# Reviewing a nanobody interface on FliT

The site on FliT from Chitinimonas taiwanensis poses a problem of mixed chemistry. Its helices present leucine, isoleucine and valine side chains beside glutamates and glutamines, and a short loop runs along one edge. A binder has to cover the hydrocarbon without stranding the polar groups away from water.

Target sequence: MAYRDLLLSTQELQTLARQEEWDALLEALPRQQAAQQAIEAAAPNLQQMPAEQREVLVDLLQQVEAANKETMTRIAAWRAEVATILDEIDSTRANAQRLHRAYGA

Starting nanobody: QVQLQESGGGLVQAGGSLRLSCAASGTIFSINSMGWYRQAPGKERELVAGISFFGSTNYADSVKGRFTISRDNAKNTVYLQMNSLKPEDTAVYYCAVPDSIAGFGIEDVEYWGQGTQVTVSS

Modelled complex:
Amino acid sequence: MAYRDLLLSTQELQTLARQEEWDALLEALPRQQAAQQAIEAAAPNLQQMPAEQREVLVDLLQQVEAANKETMTRIAAWRAEVATILDEIDSTRANAQRLHRAYGA
Amino acid sequence: QVQLQESGGGLVQAGGSLRLSCAASGTIFSINSMGWYRQAPGKERELVAGISFFGSTNYADSVKGRFTISRDNAKNTVYLQMNSLKPEDTAVYYCAVPDSIAGFGIEDVEYWGQGTQVTVSS
């Protein structure tokens, strides 16, 4: 069921983010995207759904949202760390180029 | 029963920016998609931007790259950041909650806000 696939793939991404397995996380993203797209394509009218089924769906999607928030927070932290490293590399390269011009022929 | 409270409209010069917000109160389906629609004088109401519970967005071609929709699911609030405004963006802007997780069709809209006027002068 597409909702179960969404929950499982979301939990997989959350686990990979906690383990800092970023390459594996990137490889797993399409599975979650496919499950989400299937739900969006088949999404039922919410008013026609029995109230009990709707409550289960709300609870499941709230679990998905909470896990995605954690995953996105961890990805954002990782991206910020990478950006800092890249800025350091750029600054080192720019300083080396500036020193070369200053002392070169 | 759901109530939608829009804010942030007004008069702005072409090239300017506005930020609309809309809080939904009265609960039930925190998982609904939310959207901004507009109606210019003499024209039909049209989707401007929609956002699903999952954060997937849909924009009218005329606003792509200039408008950004976002939502805060915990507050049941949807936002529309409107940049590089043009006179043709002049309309009443409506917040809406379709009866769908991901649909944005006007026929699926169950609850409408009262609307907020956006006027863009040349």
């Amino acid at each position: 069921m597409a909702y179960r696939d969404l929950l499982l793939s979301t939990q997989e991404l959350q686990t990979l983010a906690r383990q800092e397995e970023w390459d594996a996380l990137l490889e797993a993203l399409p599975r979650q995207q496919a499950a989400q797209q299937a739900i969006e394509a088949a999404a039922p009218n919410l008013q026609q759904m029995p109230a009990e089924q709707r409550e289960v769906l709300v609870d499941l999607l709230q679990q998905v949202e909470a896990a995605n928030k954690e995953t996105m927070t961890r990805i954002a932290a990782w991206r910020a760390e990478v950006a800092t490293i890249l800025d350091e590399i750029d600054s080192t390269r720019a300083n080396a180029q500036r020193l070369h011009r200053a002392y070169g022929a | 029963q759901v109530q939608l409270q829009e804010s942030g409209g007004g008069l702005v010069q072409a090239g300017g920016s506005l930020r609309l917000s809309c809080a939904a109160s009265g609960t039930i389906f925190s998982i609904n998609s939310m959207g901004w629609y507009r109606q210019a004088p003499g024209k039909e109401r049209e989707l401007v931007a929609g956002i699903s519970f999952f954060g997937s967005t849909n924009y009218a071609d005329s606003v792509k790259g200039r408008f950004t929709i976002s939502r805060d699911n915990a507050k049941n609030t949807v936002y529309l950041q409107m940049n590089s405004l043009k006179p043709e963006d002049t309309a009443v802007y409506y917040c809406a909650v379709p009866d769908s997780i991901a649909g944005f069709g006007i026929e699926d809209v169950e609850y409408w806000g009262q609307g907020t006027q956006v006027t863009v002068s040349s």

Numbering runs sequentially along each chain and follows no antibody scheme. All structures and binding effects here are model predictions, and experiments might show something different.

At the start, binder Phe29 and Ile31 in CDR1 and Ile101 in CDR3 gather around target Leu46. In CDR2, Phe53 and Phe54 touch target Leu61, while Ser52 and Ser56 hydrogen-bond to target Glu40. Each trial modifies the current lead, initially this sequence.

## CDR3 and CDR1 around the target loop

Trial 1 makes D99G+S100T+A102G in CDR3. Binder Asp99 rests on target Gln47, Ser100 grazes Ala43, Pro44 and Leu46, and Ala102 lies against Glu40. The prediction is a better binder, and it becomes the current lead. Gly99 and Ile101 form backbone-to-backbone hydrogen bonds with target Leu46 and Pro44 respectively, Thr100 settles on Ala43, Pro44 and Asn45, and Gly102 only brushes the surface. The glycines may let the two backbones approach, though no substitution can take sole credit.

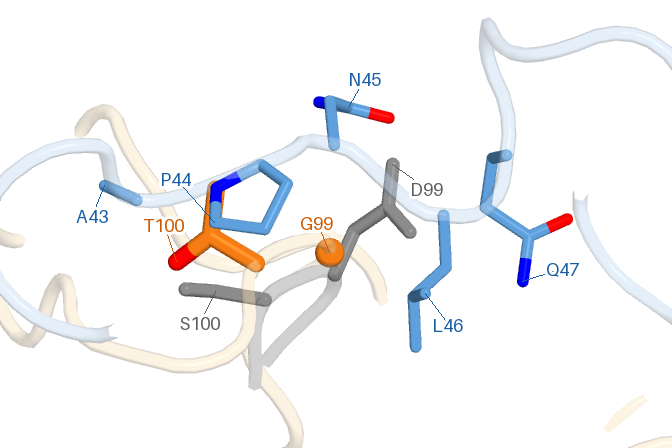
D99G and S100T beside target residues Ala43 to Gln47, with old side chains gray, new ones orange and the target's residues blue. Each close-up shows one of several predicted models, with close polar atoms joined by dashes; the text goes by what most predictions agree on, which may be fewer bonds.

Trial 2 is I31V+S52T+E110Y. Binder Ile31 touches target Leu46, Leu57, Val58 and Leu61, Ser52 bonds to Glu40, and Glu110 in CDR3 meets Gln47. With these substitutions, the nanobody is expected to bind about as tightly, so the lead stands. Val31 retains only target Val58 and Leu61. Thr52 adds packing to its Glu40 bond, and Tyr110 stays on Gln47 while hydrogen-bonding to Asn45. Gains and losses may cancel.

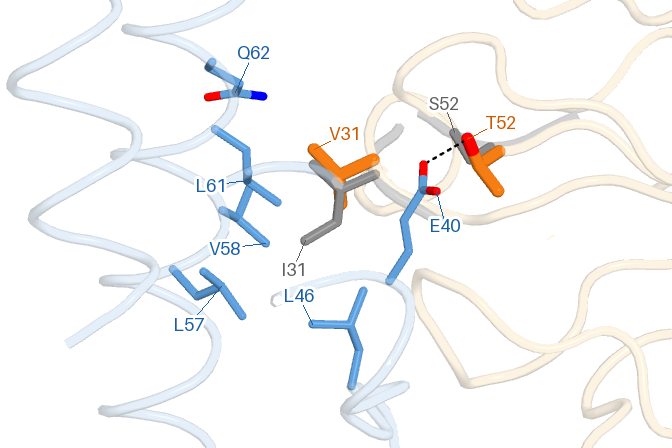
I31V and S52T with target Glu40, Leu46, Leu57, Val58 and Leu61.

Trial 3 applies G99D+I101V+Y111I to CDR3. Binder Gly99 bonds to the backbone of target Leu46, Ile101 covers Ile39, Pro44 and Leu46, and Tyr111 skims Gln47. With these installed, the model predicts a far inferior binder. It cannot place the variant reliably, so any explanation is tentative: aspartate may disturb the backbone pairing while valine shortens the hydrophobic reach.

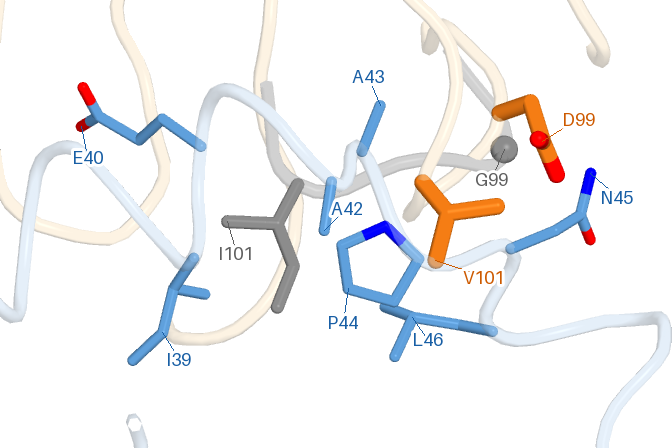
I101V and G99D, laid onto the earlier design's pose, near target Ile39, Pro44 and Leu46.

Trial 4 combines T100S+I101V+G102A. Binder Thr100 and Ile101 flank target Pro44, and Gly102 lightly touches Glu40 and Ala43. The variant's predicted affinity, set against the current lead, comes out behind. Ser100 makes only glancing contact, and Ala102 presses on target Glu40. Val101 touches Leu46 and Leu61 but lacks the Pro44 hydrogen bond, suggesting a looser hold on the target loop.

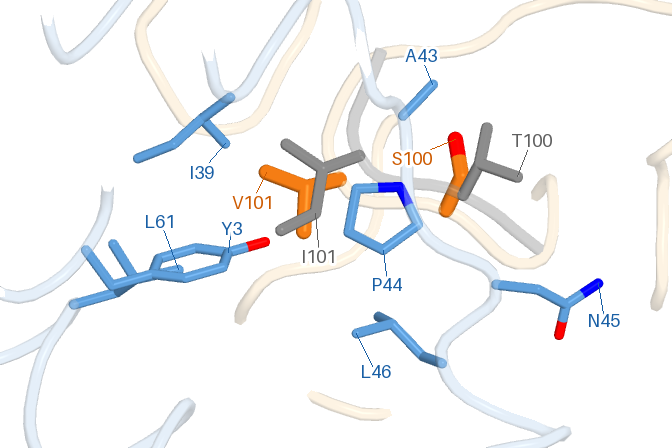
I101V and T100S with target Ile39, Ala43, Pro44, Asn45 and Leu46.

## The Leu61 patch and its borders

Trial 5 pairs I31F+F53N. Binder Ile31 sits on the target's leucine-rich patch, and Phe53 spans Leu61 and Glu65. The computed verdict is a much worse binder, with no dependable binding geometry. A rigid ring may crowd position 31, or asparagine may cover target Leu61 poorly.

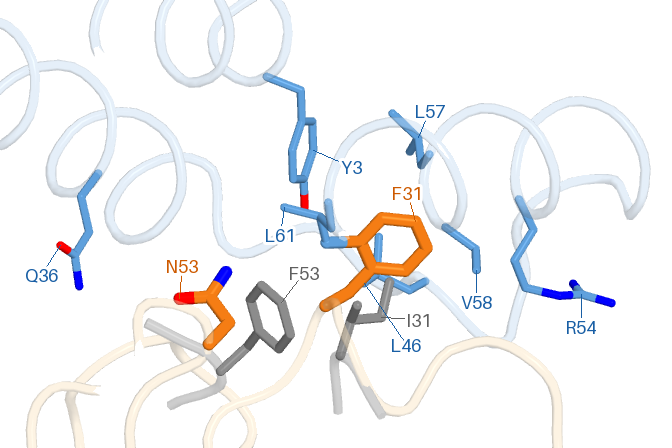
I31F and F53N near target Leu46, Leu57, Val58 and Leu61.

Trial 6 introduces I31V+G102N+Y111H. Binder Ile31 lies on that same patch, while Gly102 and Tyr111 scarcely reach target Glu40 and Gln47 respectively. This combination is expected to bind far less tightly, and its placement is unresolved. Val31 was tolerated in trial 2, which shifts suspicion toward the other substitutions. Asparagine may need more room than position 102 offers.

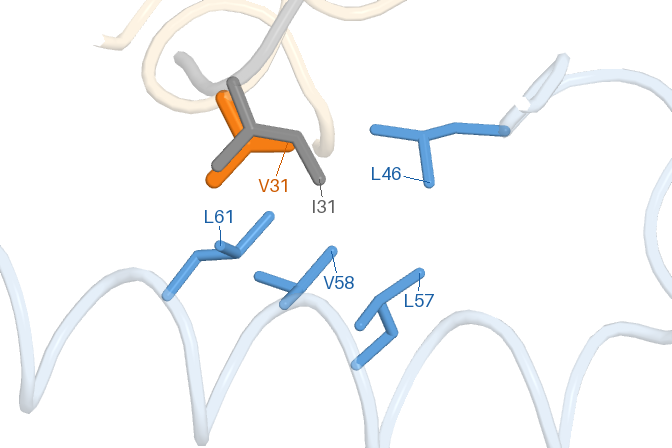
I31V with target Leu46, Leu57, Val58 and Leu61.

Trial 7 uses T100D+I101L+G102I, replacing the binder residues that follow the target from Ile39 to Leu46. With these in place, the nanobody is predicted to prove greatly inferior. No trustworthy complex emerges. Charge against target Ala43 and Pro44, or branched bulk beside Glu40, could be responsible.

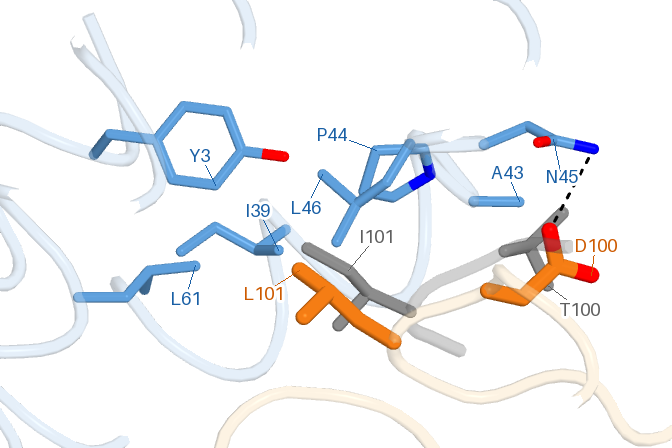
I101L and T100D near target Ile39, Ala43, Pro44, Asn45 and Leu46.

Trial 8 makes F53L+F54G+G102D. Binder Phe53 covers target Leu61 and Glu65, Phe54 contacts Leu6, Gln36, Ile39, Glu40 and Leu61, and Gly102 lies near Glu40. Modelled affinity falls far behind the current lead's, and the orientation is uncertain. Glycine removes a broadly contacting ring, and aspartate would bring like charge toward target Glu40. Either is a plausible cost.

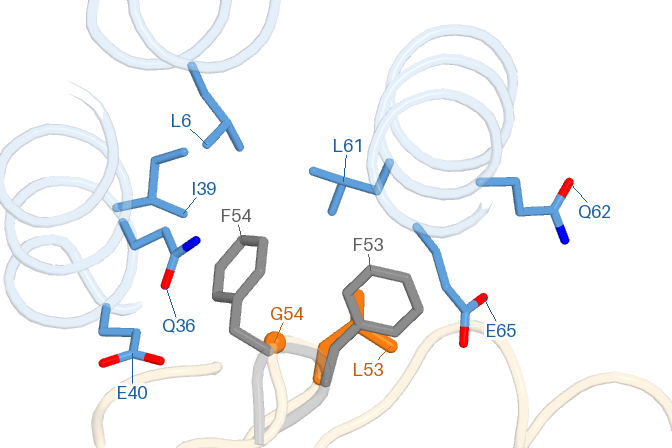
F54G and F53L, laid onto the earlier design's pose, with target Leu6, Gln36, Ile39, Leu61 and Glu65.

Trial 9 is F29S+I31V+F53Y. Binder Phe29 now leans on target Arg54, while Ile31 and Phe53 share Leu61. The model rates this a much poorer binder and gives no credible docking. Losing Phe29 could cost target contact or support for CDR1, but the substitutions cannot be separated.

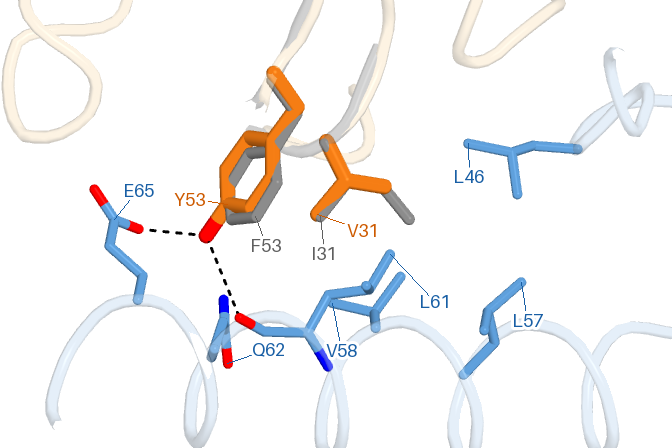
I31V and F53Y near target Leu46, Val58, Leu61 and Glu65.

## The loops on either side of target Leu46

Trial 10 applies I101V+G102A. Binder Ile101 packs against target Ile39, Pro44 and Leu46 and bonds to the Pro44 backbone, while Gly102 grazes Glu40. With this pair, binding is expected to be far weaker. Val101 keeps only target Leu46, Ala102 meets Glu40, and Thr100 loses Asn45. CDR3 appears to slip from the target loop. The contacts do not explain why trial 4, which also has T100S, suffers less.

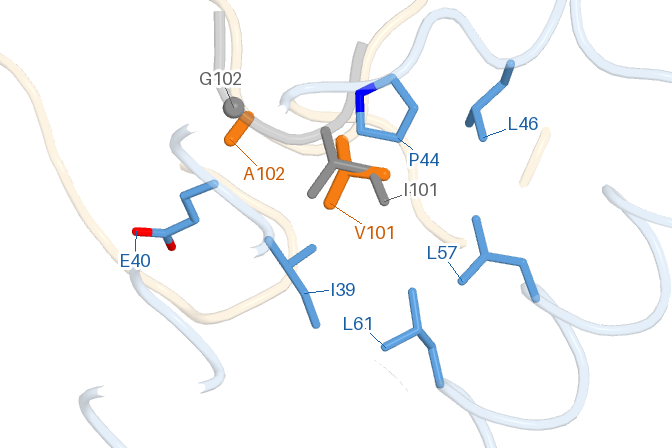
I101V and G102A with target Ile39, Glu40, Pro44 and Leu46.

Trial 11 changes CDR1 through F29I+I31L+M34V. Binder Phe29 touches target Arg54, Ile31 covers the patch around Val58, and Met34 has no persistent target contact. So altered, the nanobody is predicted to be a far inferior binder, without a reliable pose. Every replacement is hydrophobic, so shape or the loop's internal support may be the issue.

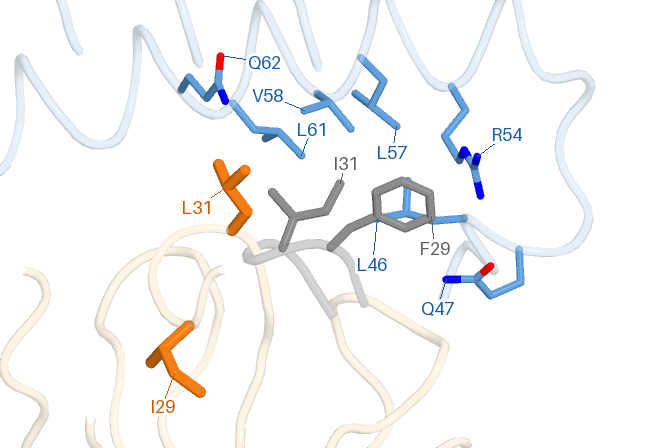
I31L and F29I near target Leu46, Arg54, Leu57, Val58 and Leu61.

## CDR2 between target Glu40 and Glu65

Trial 12 brings S52E+F54Y+I101L. Binder Ser52 hydrogen-bonds to target Glu40, Phe54 reaches from Leu6 to Leu61, and Ile101 holds Pro44. Computed affinity comes out far below the current lead's, and no convincing arrangement is found. Replacing a hydroxyl donor with a carboxylate beside target Glu40 is a likely liability, although tyrosine's hydroxyl could also fit badly.

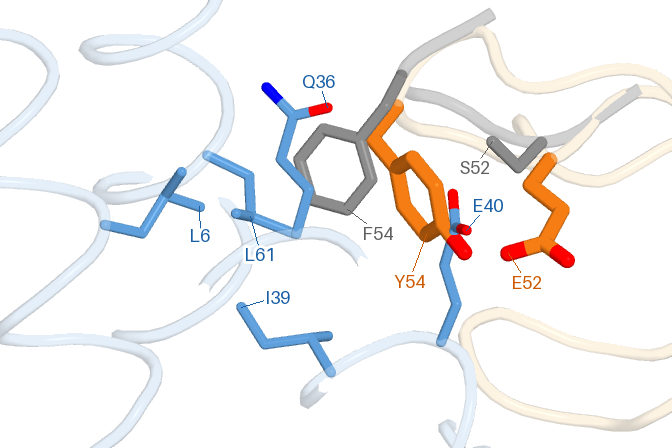
F54Y and S52E, laid onto the earlier design's pose, near target Leu6, Gln36, Ile39 and Glu40.

Trial 13 combines F53Y+T100S+G102A. Binder Phe53 lies across target Leu61 and Glu65, Thr100 rests on the target loop, and Gly102 skirts Glu40. The forecast is a worse binder. Tyr53 stays on target Leu61 and hydrogen-bonds to its backbone and to Glu65. However, Ser100 loosens, Ala102 contacts Glu40, Ile101 loses its Pro44 bond, and the binder's framework residue Asn73 leaves Glu65. The new bonds apparently fail to repay these losses.

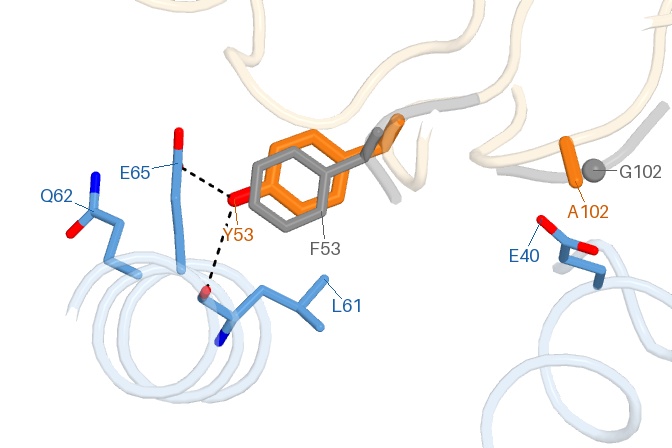
F53Y and G102A with target Glu40, Leu61 and Glu65.

Trial 14 pairs S52T+F53M, where binder Ser52 bonds to target Glu40 and Phe53 touches Leu61 and Glu65. With both, the nanobody is expected to bind more tightly, and it becomes the current lead. Thr52 keeps the bond and adds packing, while Met53 contacts only Leu61. CDR1 shifts too: binder Ile28 and Ile31 gain target Gln62 and Ser30 gains Glu65, while Phe29 leaves Arg54 and Ile31 leaves Leu46 and Leu57. Flexible methionine may permit this reseating, though its effect is not isolated.

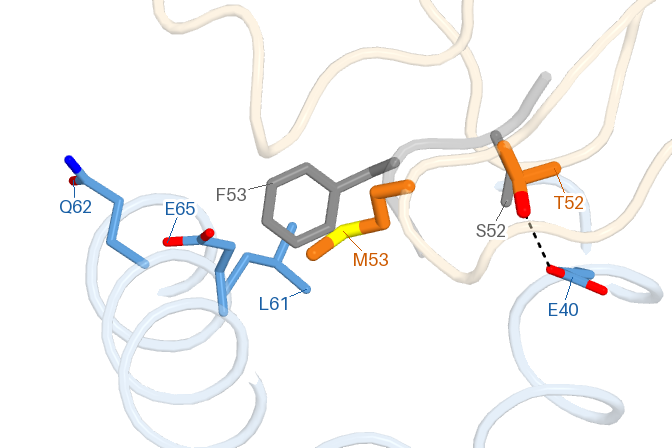
F53M and S52T with target Glu40, Leu61, Gln62 and Glu65.

Trial 15 makes M53V+F54H+I101N. Binder Met53 touches target Leu61, Phe54 now meets Leu6, Gln36 and Glu40, and Ile101 lies on Ile39, Glu40 and Pro44. With these installed, the prediction is a greatly inferior binder whose position remains undetermined. Shortening one hydrophobic side chain and making its partners polar probably leaves the target's hydrocarbon poorly covered.

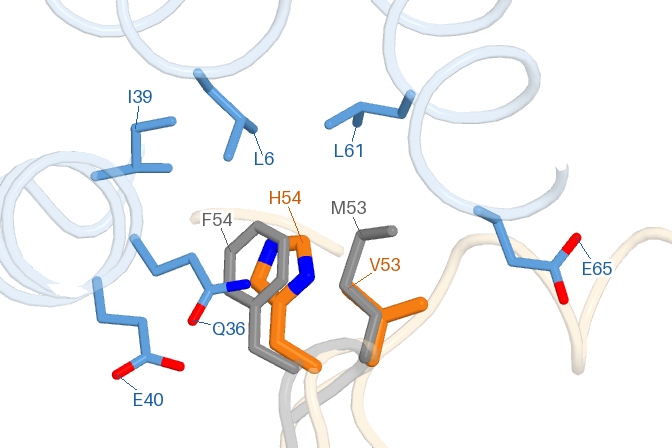
F54H and M53V, laid onto the earlier design's pose, near target Leu6, Gln36, Ile39 and Leu61.

Trial 16 is F54N+S56R+G99H. Binder Phe54 rests on target Leu6, Gln36 and Glu40, Ser56 bonds to Glu40, and Gly99 pairs with the Leu46 backbone. Against the current lead, predicted affinity comes out far behind, with no settled geometry. Arginine could in principle pair with target Glu40, but any benefit seems outweighed, perhaps by the lost ring or by bulk at position 99.

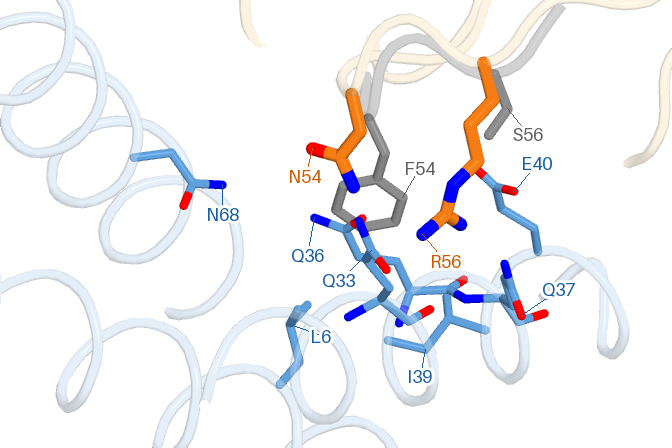
F54N and S56R, laid onto the earlier design's pose, near target Leu6, Gln36 and Glu40.

## The surface around target Ile39

Trial 17 applies S30N+I101L. Binder Ser30 touches target Glu65, and Ile101 contacts Ile39, Glu40 and Pro44. The change is computed to be roughly neutral, and the lead is retained. Asn30 stays on Glu65, while Leu101 trades Glu40 for Leu61 and preserves the Pro44 backbone bond. Leucine seems able to do isoleucine's job here, which suggests that its companion substitutions drove the losses in trials 7 and 12.

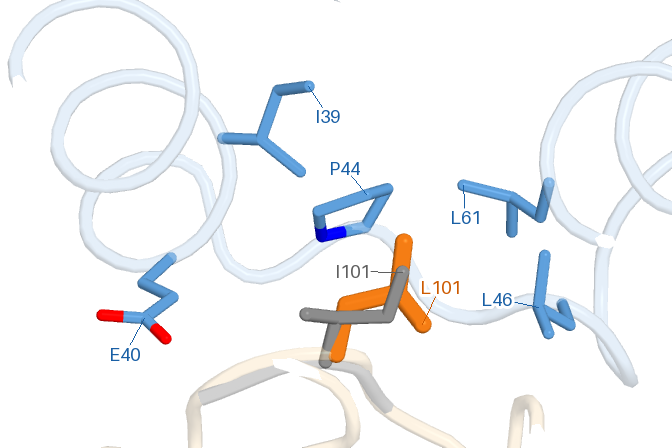
I101L with target Ile39, Glu40, Pro44, Leu46 and Leu61.

Trial 18 introduces F54W+I106L+E110Y. Binder Phe54 contacts target Leu6, Gln36 and Glu40, Ile106 in CDR3 has no lasting target contact, and Glu110 meets Gln47. This variant is expected to bind more tightly and becomes the current lead. Trp54 keeps the old contacts and regains target Ile39 and Leu61, Tyr110 remains on Gln47, and Leu106 still makes no steady contact. The larger ring is the most visible explanation, but it is not tested alone.

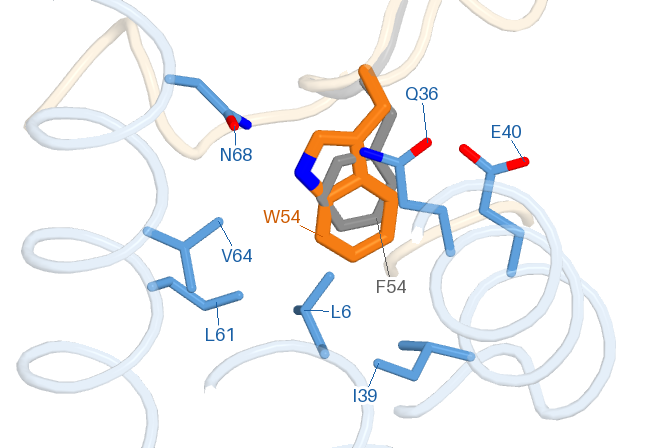
F54W with target Leu6, Gln36, Ile39, Glu40 and Leu61.

## What the site asks of a binder

The best design overall comes from trial 18 and carries S52T+F53M+F54W+D99G+S100T+A102G+I106L+E110Y. It is predicted to bind far better than the starting nanobody, with moderate confidence in the modelled interface.

Final nanobody: QVQLQESGGGLVQAGGSLRLSCAASGTIFSINSMGWYRQAPGKERELVAGITMWGSTNYADSVKGRFTISRDNAKNTVYLQMNSLKPEDTAVYYCAVPGTIGGFGLEDVYYWGQGTQVTVSS

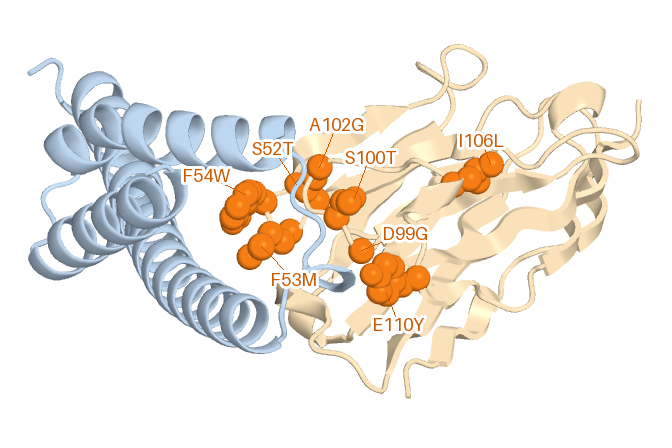
The final complex, with the target pale blue, the binder pale orange and side chains that differ from the start as orange spheres.

The predictions favor hydrophobic side chains converging on target Leu61: isoleucine at binder position 31, methionine at 53, tryptophan at 54, and isoleucine or leucine at 101. The large ring also covers target Leu6, Gln36 and Ile39. Beside target Glu40, they favor small hydroxyl donors, with threonine at binder position 52 and serine at 56.

Along the target loop, the preferred CDR3 has Gly99, Thr100 and Gly102, with backbone hydrogen bonds to target Pro44 and Leu46. Binder Ile28, Ser30 and Tyr110 line the rim at target Gln62, Glu65 and Gln47 respectively.

The predictions disfavor combinations that put acids near target Glu40, side chains at binder positions 99 or 102, valine at 101, or small or polar residues at 54. Because every trial changes several residues, these preferences are best supported in the combinations tested.